Mutations in a minibinder against a PRC-barrel domain-containing protein

The target was a PRC-barrel domain-containing protein from Bacillaceae.

Target sequence: MRTVQALIGLPVISNTTGHEHGRVVDALFDGKEVVGLTVKRTHLFAQHAFLPISEIAHAGQEAVMIAGEQALKPFNREQKMLHPIHTGRRRFKGKPLLSEEGETLGLVEDVYFNVELGTIIGYEVTDGWLSDIKEGRKVVKGQHLVISKERAILSL

Starting binder sequence: SNEALIEMFESSKKHLEERFEKLLEEKKKQGKSPDDPEVQKLVKNYKKGMAELDAKLDLAKKNQ

Computed backbone of the complex, before any changes:
Amino acid sequence: MRTVQALIGLPVISNTTGHEHGRVVDALFDGKEVVGLTVKRTHLFAQHAFLPISEIAHAGQEAVMIAGEQALKPFNREQKMLHPIHTGRRRFKGKPLLSEEGETLGLVEDVYFNVELGTIIGYEVTDGWLSDIKEGRKVVKGQHLVISKERAILSL
Amino acid sequence: SNEALIEMFESSKKHLEERFEKLLEEKKKQGKSPDDPEVQKLVKNYKKGMAELDAKLDLAKKNQ
Repeated sequence: MRTVQALIGLPVISNTTGHEHGRVVDALFDGKEVVGLTVKRTHLFAQHAFLPISEIAHAGQEAVMIAGEQALKPFNREQKMLHPIHTGRRRFKGKPLLSEEGETLGLVEDVYFNVELGTIIGYEVTDGWLSDIKEGRKVVKGQHLVISKERAILSL
Repeated sequence: SNEALIEMFESSKKHLEERFEKLLEEKKKQGKSPDDPEVQKLVKNYKKGMAELDAKLDLAKKNQ
């Protein structure tokens, strides 16, 4: 079980060569599952790569291990339609999260997920810095998200 | 450390199982057998994820 924040900045290392191929800069999800990681390649001027969850050999505390550079895929149209969690204008972090009944659950801060299969365990939400100090951040669970530019709706 | 955490982890175990079954069915449709390395990796990853959730669930129940 990991937050996306805990993976950001970790080196992506081949377990066959020991070479670093890039660093994790984000995770991507489809509204239901985390499907992969965004990796900034070590090669200067290279575009970011997509690392599918299925290509992760092991997600350690200090590194994300892969079998080789072939695990890093180009971004296709399909990947560009996914929701980035932490980075960019379309990021999930910072969106208002509402219940189906329209109740404000908080602002999205992070996502807890199972790295092995990409299943989301819960959404970390905040009501603000002062509230987090007094009450802590909440973690909420749901079955389905509807995500727009302005907000997300969490349902059963 | 409360009932809400316990419910969250129990729901997450159900979700993980449903995801595993879906992925396994996709491998079966591709003609892959239980001996296929991809199927074996999927099973290993499922067992690892389930063991982590069980450990979290046990801890939450002890802190009740």

However plausible they seem, all structures and binding effects described here were computed, not measured.

1. The first mutant carried N45V in the binder's second helix, where N45 lay against E116 in a target loop. The mutation was predicted to be deleterious, and the starting design remained the parent sequence. The model could not place the mutant on the target with confidence. A polar amide may suit the neighboring carboxylate better than valine, which also fits helices poorly.

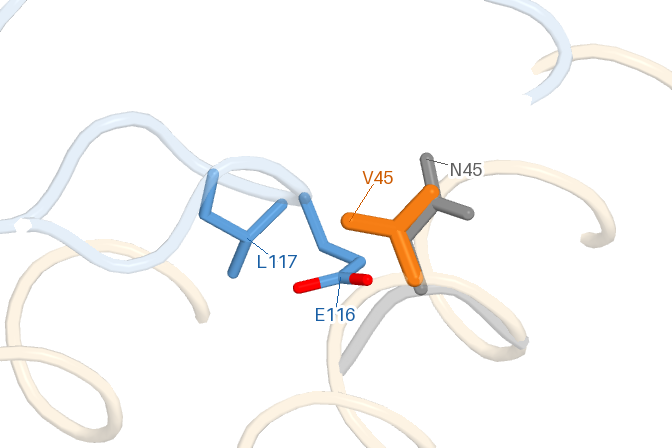
N45V near target E116 and L117, with the mutant overlaid on the parent's pose, the old side chain in gray, the new one in orange and target residues in blue. In every panel, a dashed line is a polar contact in that particular model; the text goes by what most predictions agree on, which may be fewer bonds.

2. L5Y changed a residue early in the binder's first helix that had no consistent contact with the target. The mutant was expected to be a stronger binder and became the parent sequence. Y5 made no consistent contact either, so the interface offered no explanation for the gain.

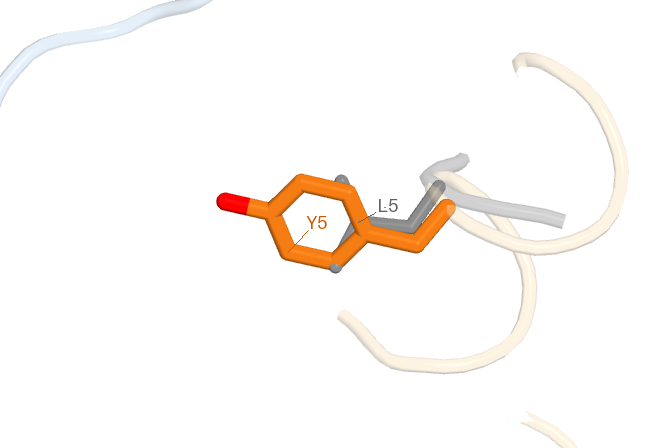
L5Y, with no target residue near enough to be shown.

3. M8S replaced a first-helix methionine that rested on the target's strand residues I121 and V139. By the model, this mutant was far less likely to bind, and it was discarded. No reliable binding arrangement emerged. Serine is short and polar, and probably left bare a hydrophobic patch that the long methionine side chain had covered.

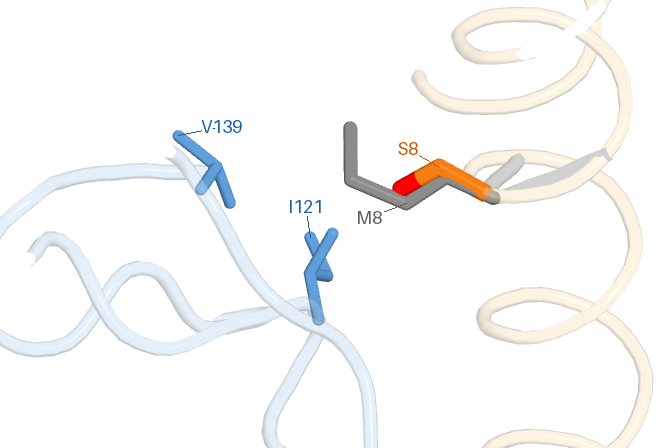
M8S beside target I121 and V139, with the mutant overlaid on the parent's pose.

4. F20Y added a hydroxyl to a first-helix ring that only grazed the target's L117. The mutation was predicted to be strongly beneficial and joined L5Y in the parent sequence. Y20 still only grazed L117, so direct contacts did not account for the large effect. The hydroxyl may have suited a partly exposed site or helped settle the binder's own fold.

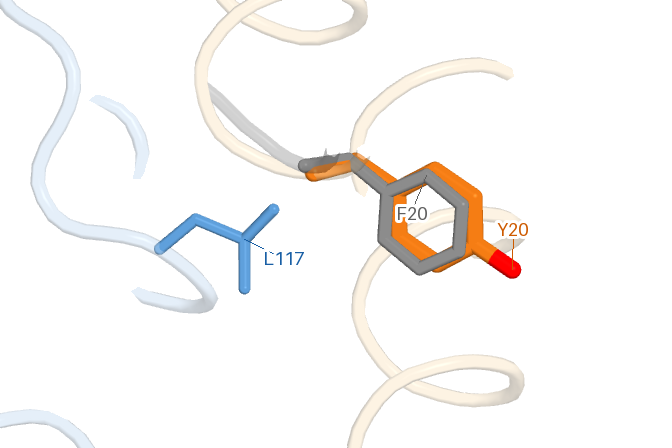
F20Y near target L117.

5. In the binder's first helix, R19 lay against target E33 and T119, and the next mutant carried R19Y. It was predicted to bind much more weakly and was not kept. The model found no dependable placement for it. A bulky, rigid ring may have fitted badly where a flexible polar side chain had been, although there was no trustworthy structure to confirm this.

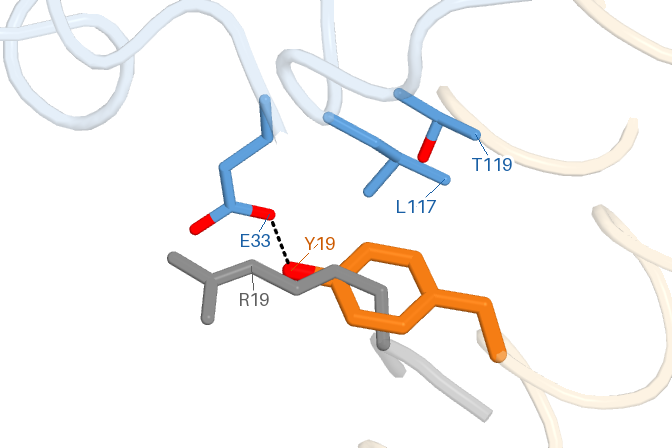
R19Y with target E33, L117 and T119.

6. K48R altered a second-helix lysine that hydrogen-bonded to target H58 and formed a salt bridge with target E116. The mutant was expected to be a weaker binder, so the parent sequence stood. R48 still touched both residues, but it lost the salt bridge and hydrogen-bonded to the backbone of target A57 instead of to H58. Elsewhere, binder H15 gained contacts with target E33 and T119, and binder E52 with target M1. Binder K41 lost its bond to the target's I56 backbone, and binder L53 left target I121. Despite its equal charge, the larger guanidinium group apparently did not fit lysine's place between H58 and E116.

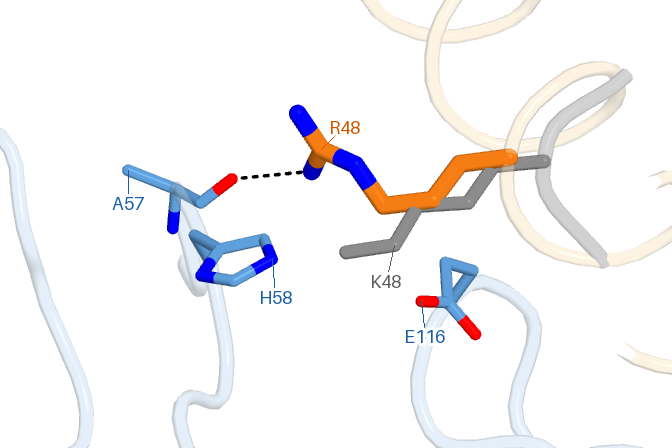
K48R with target A57, H58 and E116.

7. S12G removed a small first-helix side chain that sat against target I121. The model rated this mutant more likely to bind, and S12G was added to the parent sequence. G12 itself hardly reached I121, but binder Y5 now met target V139, and binder M8 extended to target Y112 and G122. Contacts were lost between binder F9 and target I121, binder R19 and target T119, and binder Y46 and target L117. Glycine usually destabilizes a helix, but here it may have let the helix settle more closely against the target's strands.

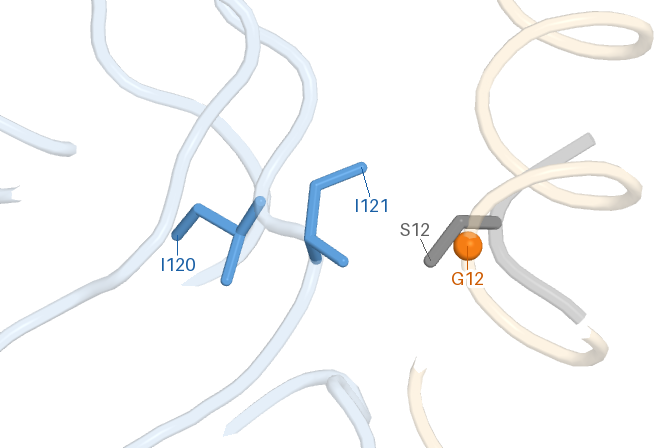
S12G beside target I120 and I121.

8. The binder's K41, in the second helix, hydrogen-bonded to the backbone of target S54 and I56 before the mutation K41R. The change was predicted to be neutral and was not adopted. R41 gave up those bonds and leaned on target A57. Either the new contact compensated or the bonds had contributed little, as is common where water competes for them.

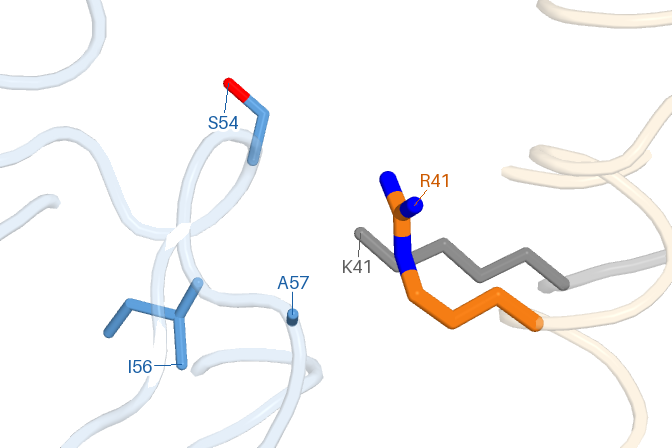
K41R with target S54, I56 and A57.

9. K56H was made late in the binder's second helix, where K56 touched target M1. No real change in binding was predicted, and lysine stayed. H56 touched M1 as well, suggesting that this contact needed some side-chain surface but not a full positive charge.

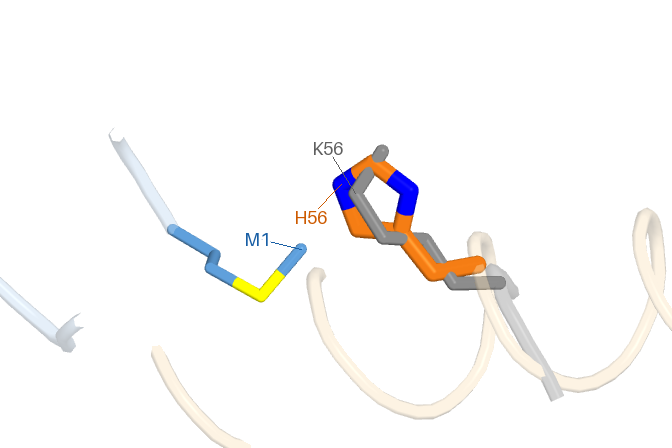
K56H next to target M1.

10. R19N returned to binder position 19. In the current parent sequence, R19 formed a salt bridge with target E33, lay against target L117 and hydrogen-bonded to its backbone. The mutant was expected to bind about equally well and was not carried forward. N19 lost the salt bridge, kept the backbone bond and added a hydrogen bond to target T119. Charge thus seemed dispensable, and the earlier tyrosine result more likely reflected bulk or shape.

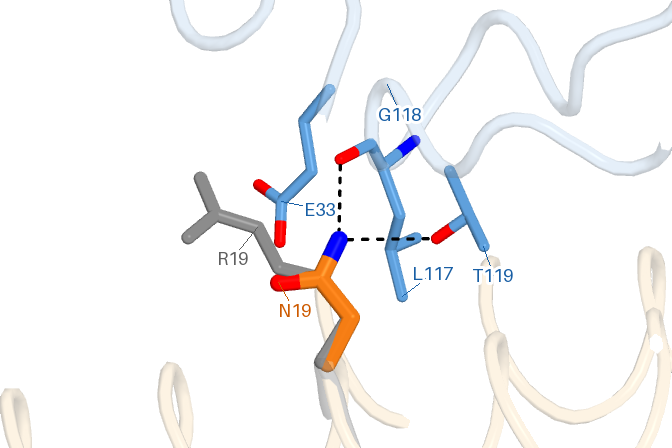
R19N with target E33, L117, G118 and T119.

11. F9L swapped an aromatic for an aliphatic side chain at a first-helix position touching target M1. The predicted effect was neutral, leaving the parent sequence unchanged. L9 kept the contact, and binder M8 and L53 also reached M1. These neighbors may have made up for the smaller side chain.

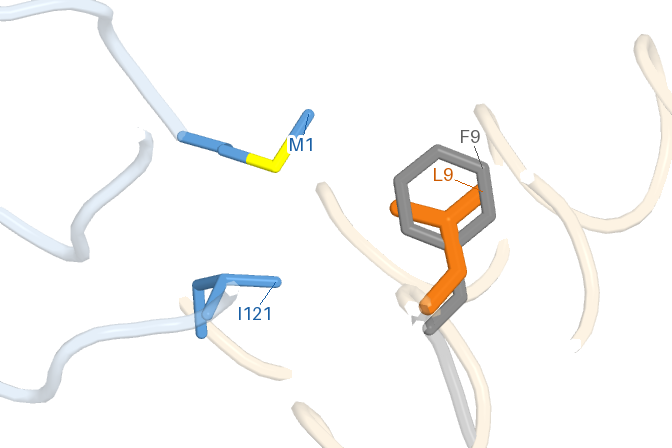
F9L with target M1 and I121.

12. E52D shortened a second-helix acid that hydrogen-bonded to the backbone of target M1. By the model, the mutant was about as likely to bind as the parent sequence, which was retained. D52 made the same bond, and binder K48 came to rest more closely on target E116. Either length of acid appeared able to reach the start of the target chain.

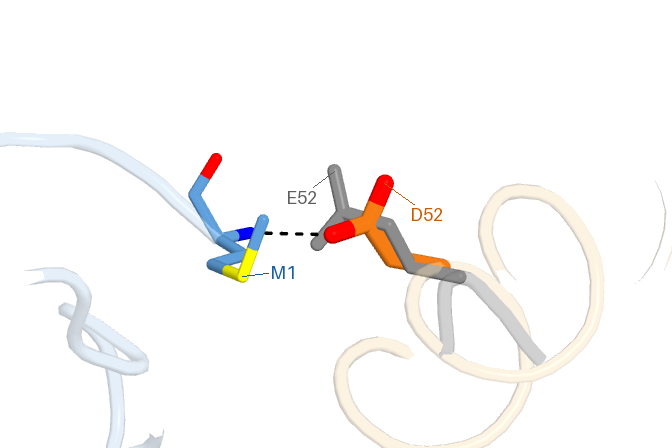
E52D next to target M1.

13. H15G removed a first-helix side chain that hydrogen-bonded to the backbone of G142 in a target loop. The mutation was predicted to be neutral and was set aside. G15 lacked that bond and only brushed target T119, which implied that the histidine had added little.

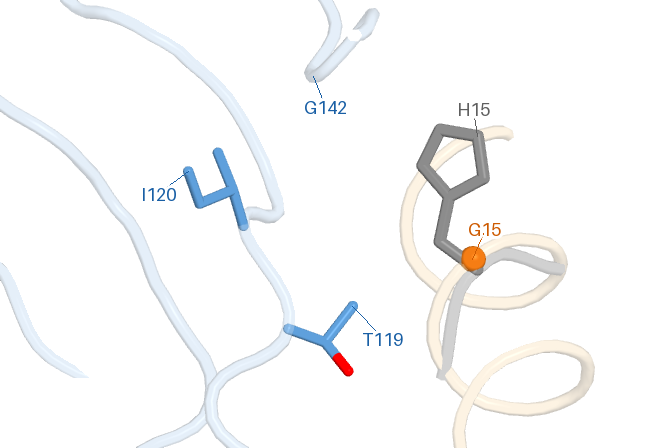
H15G with target T119, I120 and G142.

14. Y5L restored the binder's original leucine at a position where tyrosine now touched target V139. The reversion was predicted to bind about as tightly, and Y5 was kept. L5 also touched V139. Tyrosine's earlier advantage therefore seemed to depend on the rest of the sequence, and with Y20 and G12 present, either side chain could apparently cover the valine.

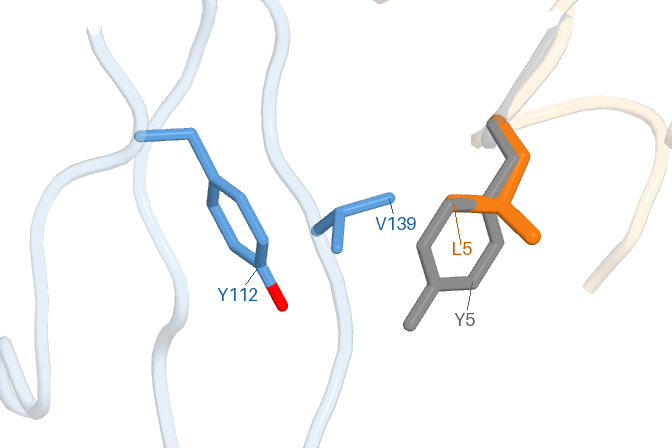
Y5L with target Y112 and V139.

15. H15L put a nonpolar residue in place of the binder histidine that bonded to the target's G142 backbone. The mutant was expected to be neither stronger nor weaker as a binder, and histidine remained. L15 rested against G142 without a hydrogen bond. Together with the glycine result, this suggested a position with loose requirements for size and polarity.

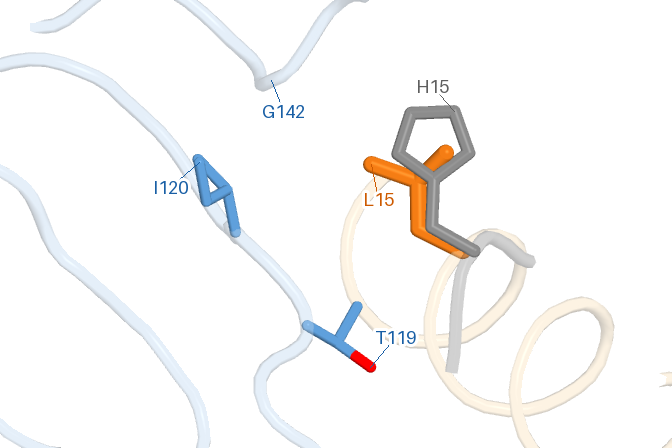
H15L with target T119, I120 and G142.

16. G12R introduced a long, charged side chain where the binder's glycine made only faint contact with target I121. The mutation was predicted to be severely deleterious and was rejected. The mutant could not be positioned reliably on the target. Glycine had outperformed serine, and arginine fared far worse than glycine, so this site probably offered very little room.

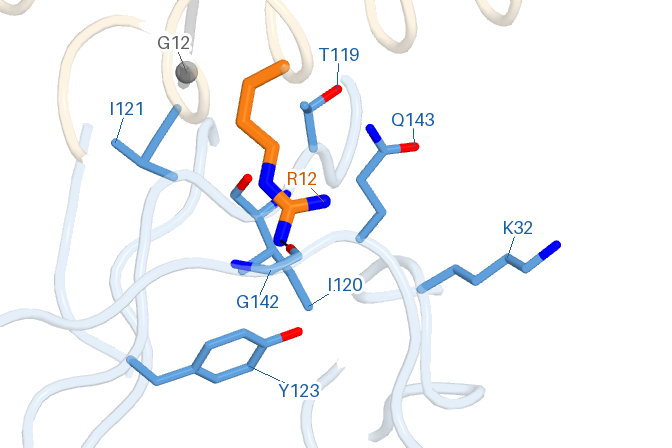
G12R among target residues including T119, I120, I121, Y123 and G142.

17. S11T added a methyl group to a first-helix serine lying against target K141. Predicted binding was essentially unchanged, and serine was retained. T11 made the same contact, so there was apparently space for the methyl but little to gain from it.

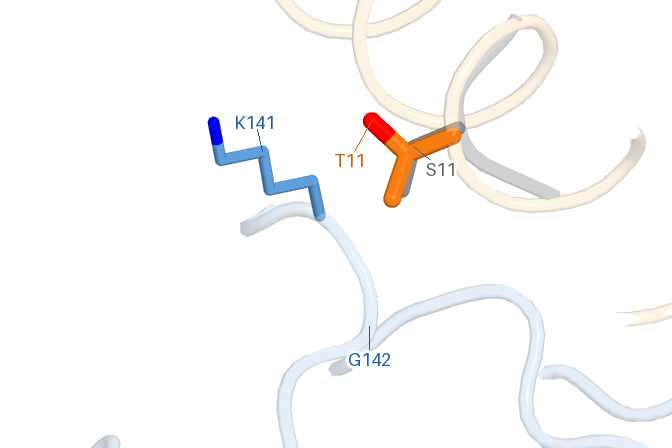
S11T with target K141 and G142.

The best design overall was the mutant from paragraph 7, which combined L5Y, F20Y and S12G. It was predicted to bind far more tightly than the starting design, and its interface was modelled with confidence.

Final binder sequence: SNEAYIEMFESGKKHLEERYEKLLEEKKKQGKSPDDPEVQKLVKNYKKGMAELDAKLDLAKKNQ

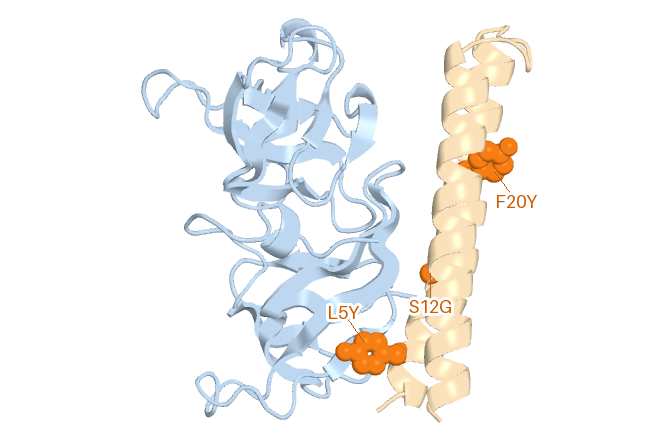
The final complex, with the target in pale blue, the binder in pale orange and the side chains that differ from the start as orange spheres.

Against this target, the predictions favored a binder helix lying close along the strands that carry I121 and V139. Binder position 8 called for a long hydrophobic side chain, with methionine reaching target Y112, I121, G122, V139 and K141. Position 12 did best with glycine. Tyrosine was much preferred to phenylalanine at position 20, although contacts did not show why. Binder L16, L23 and L42 covered target L117, binder L53 met target I121, and binder E7 paired with target K141, but none of these was mutated.

Around the target's acidic residues, the predictions favored particular polar side chains: binder N45 and K48 beside E116, and arginine or asparagine at binder position 19, near E33 and the L117 backbone. Binder positions 9, 11, 15, 41, 52 and 56 tolerated the substitutions tried, and position 5 accepted leucine or tyrosine in the final background. The changes to avoid, by the model, were above all a small polar residue at 8, a large one at 12 and tyrosine at 19, followed by valine at 45 and arginine at 48.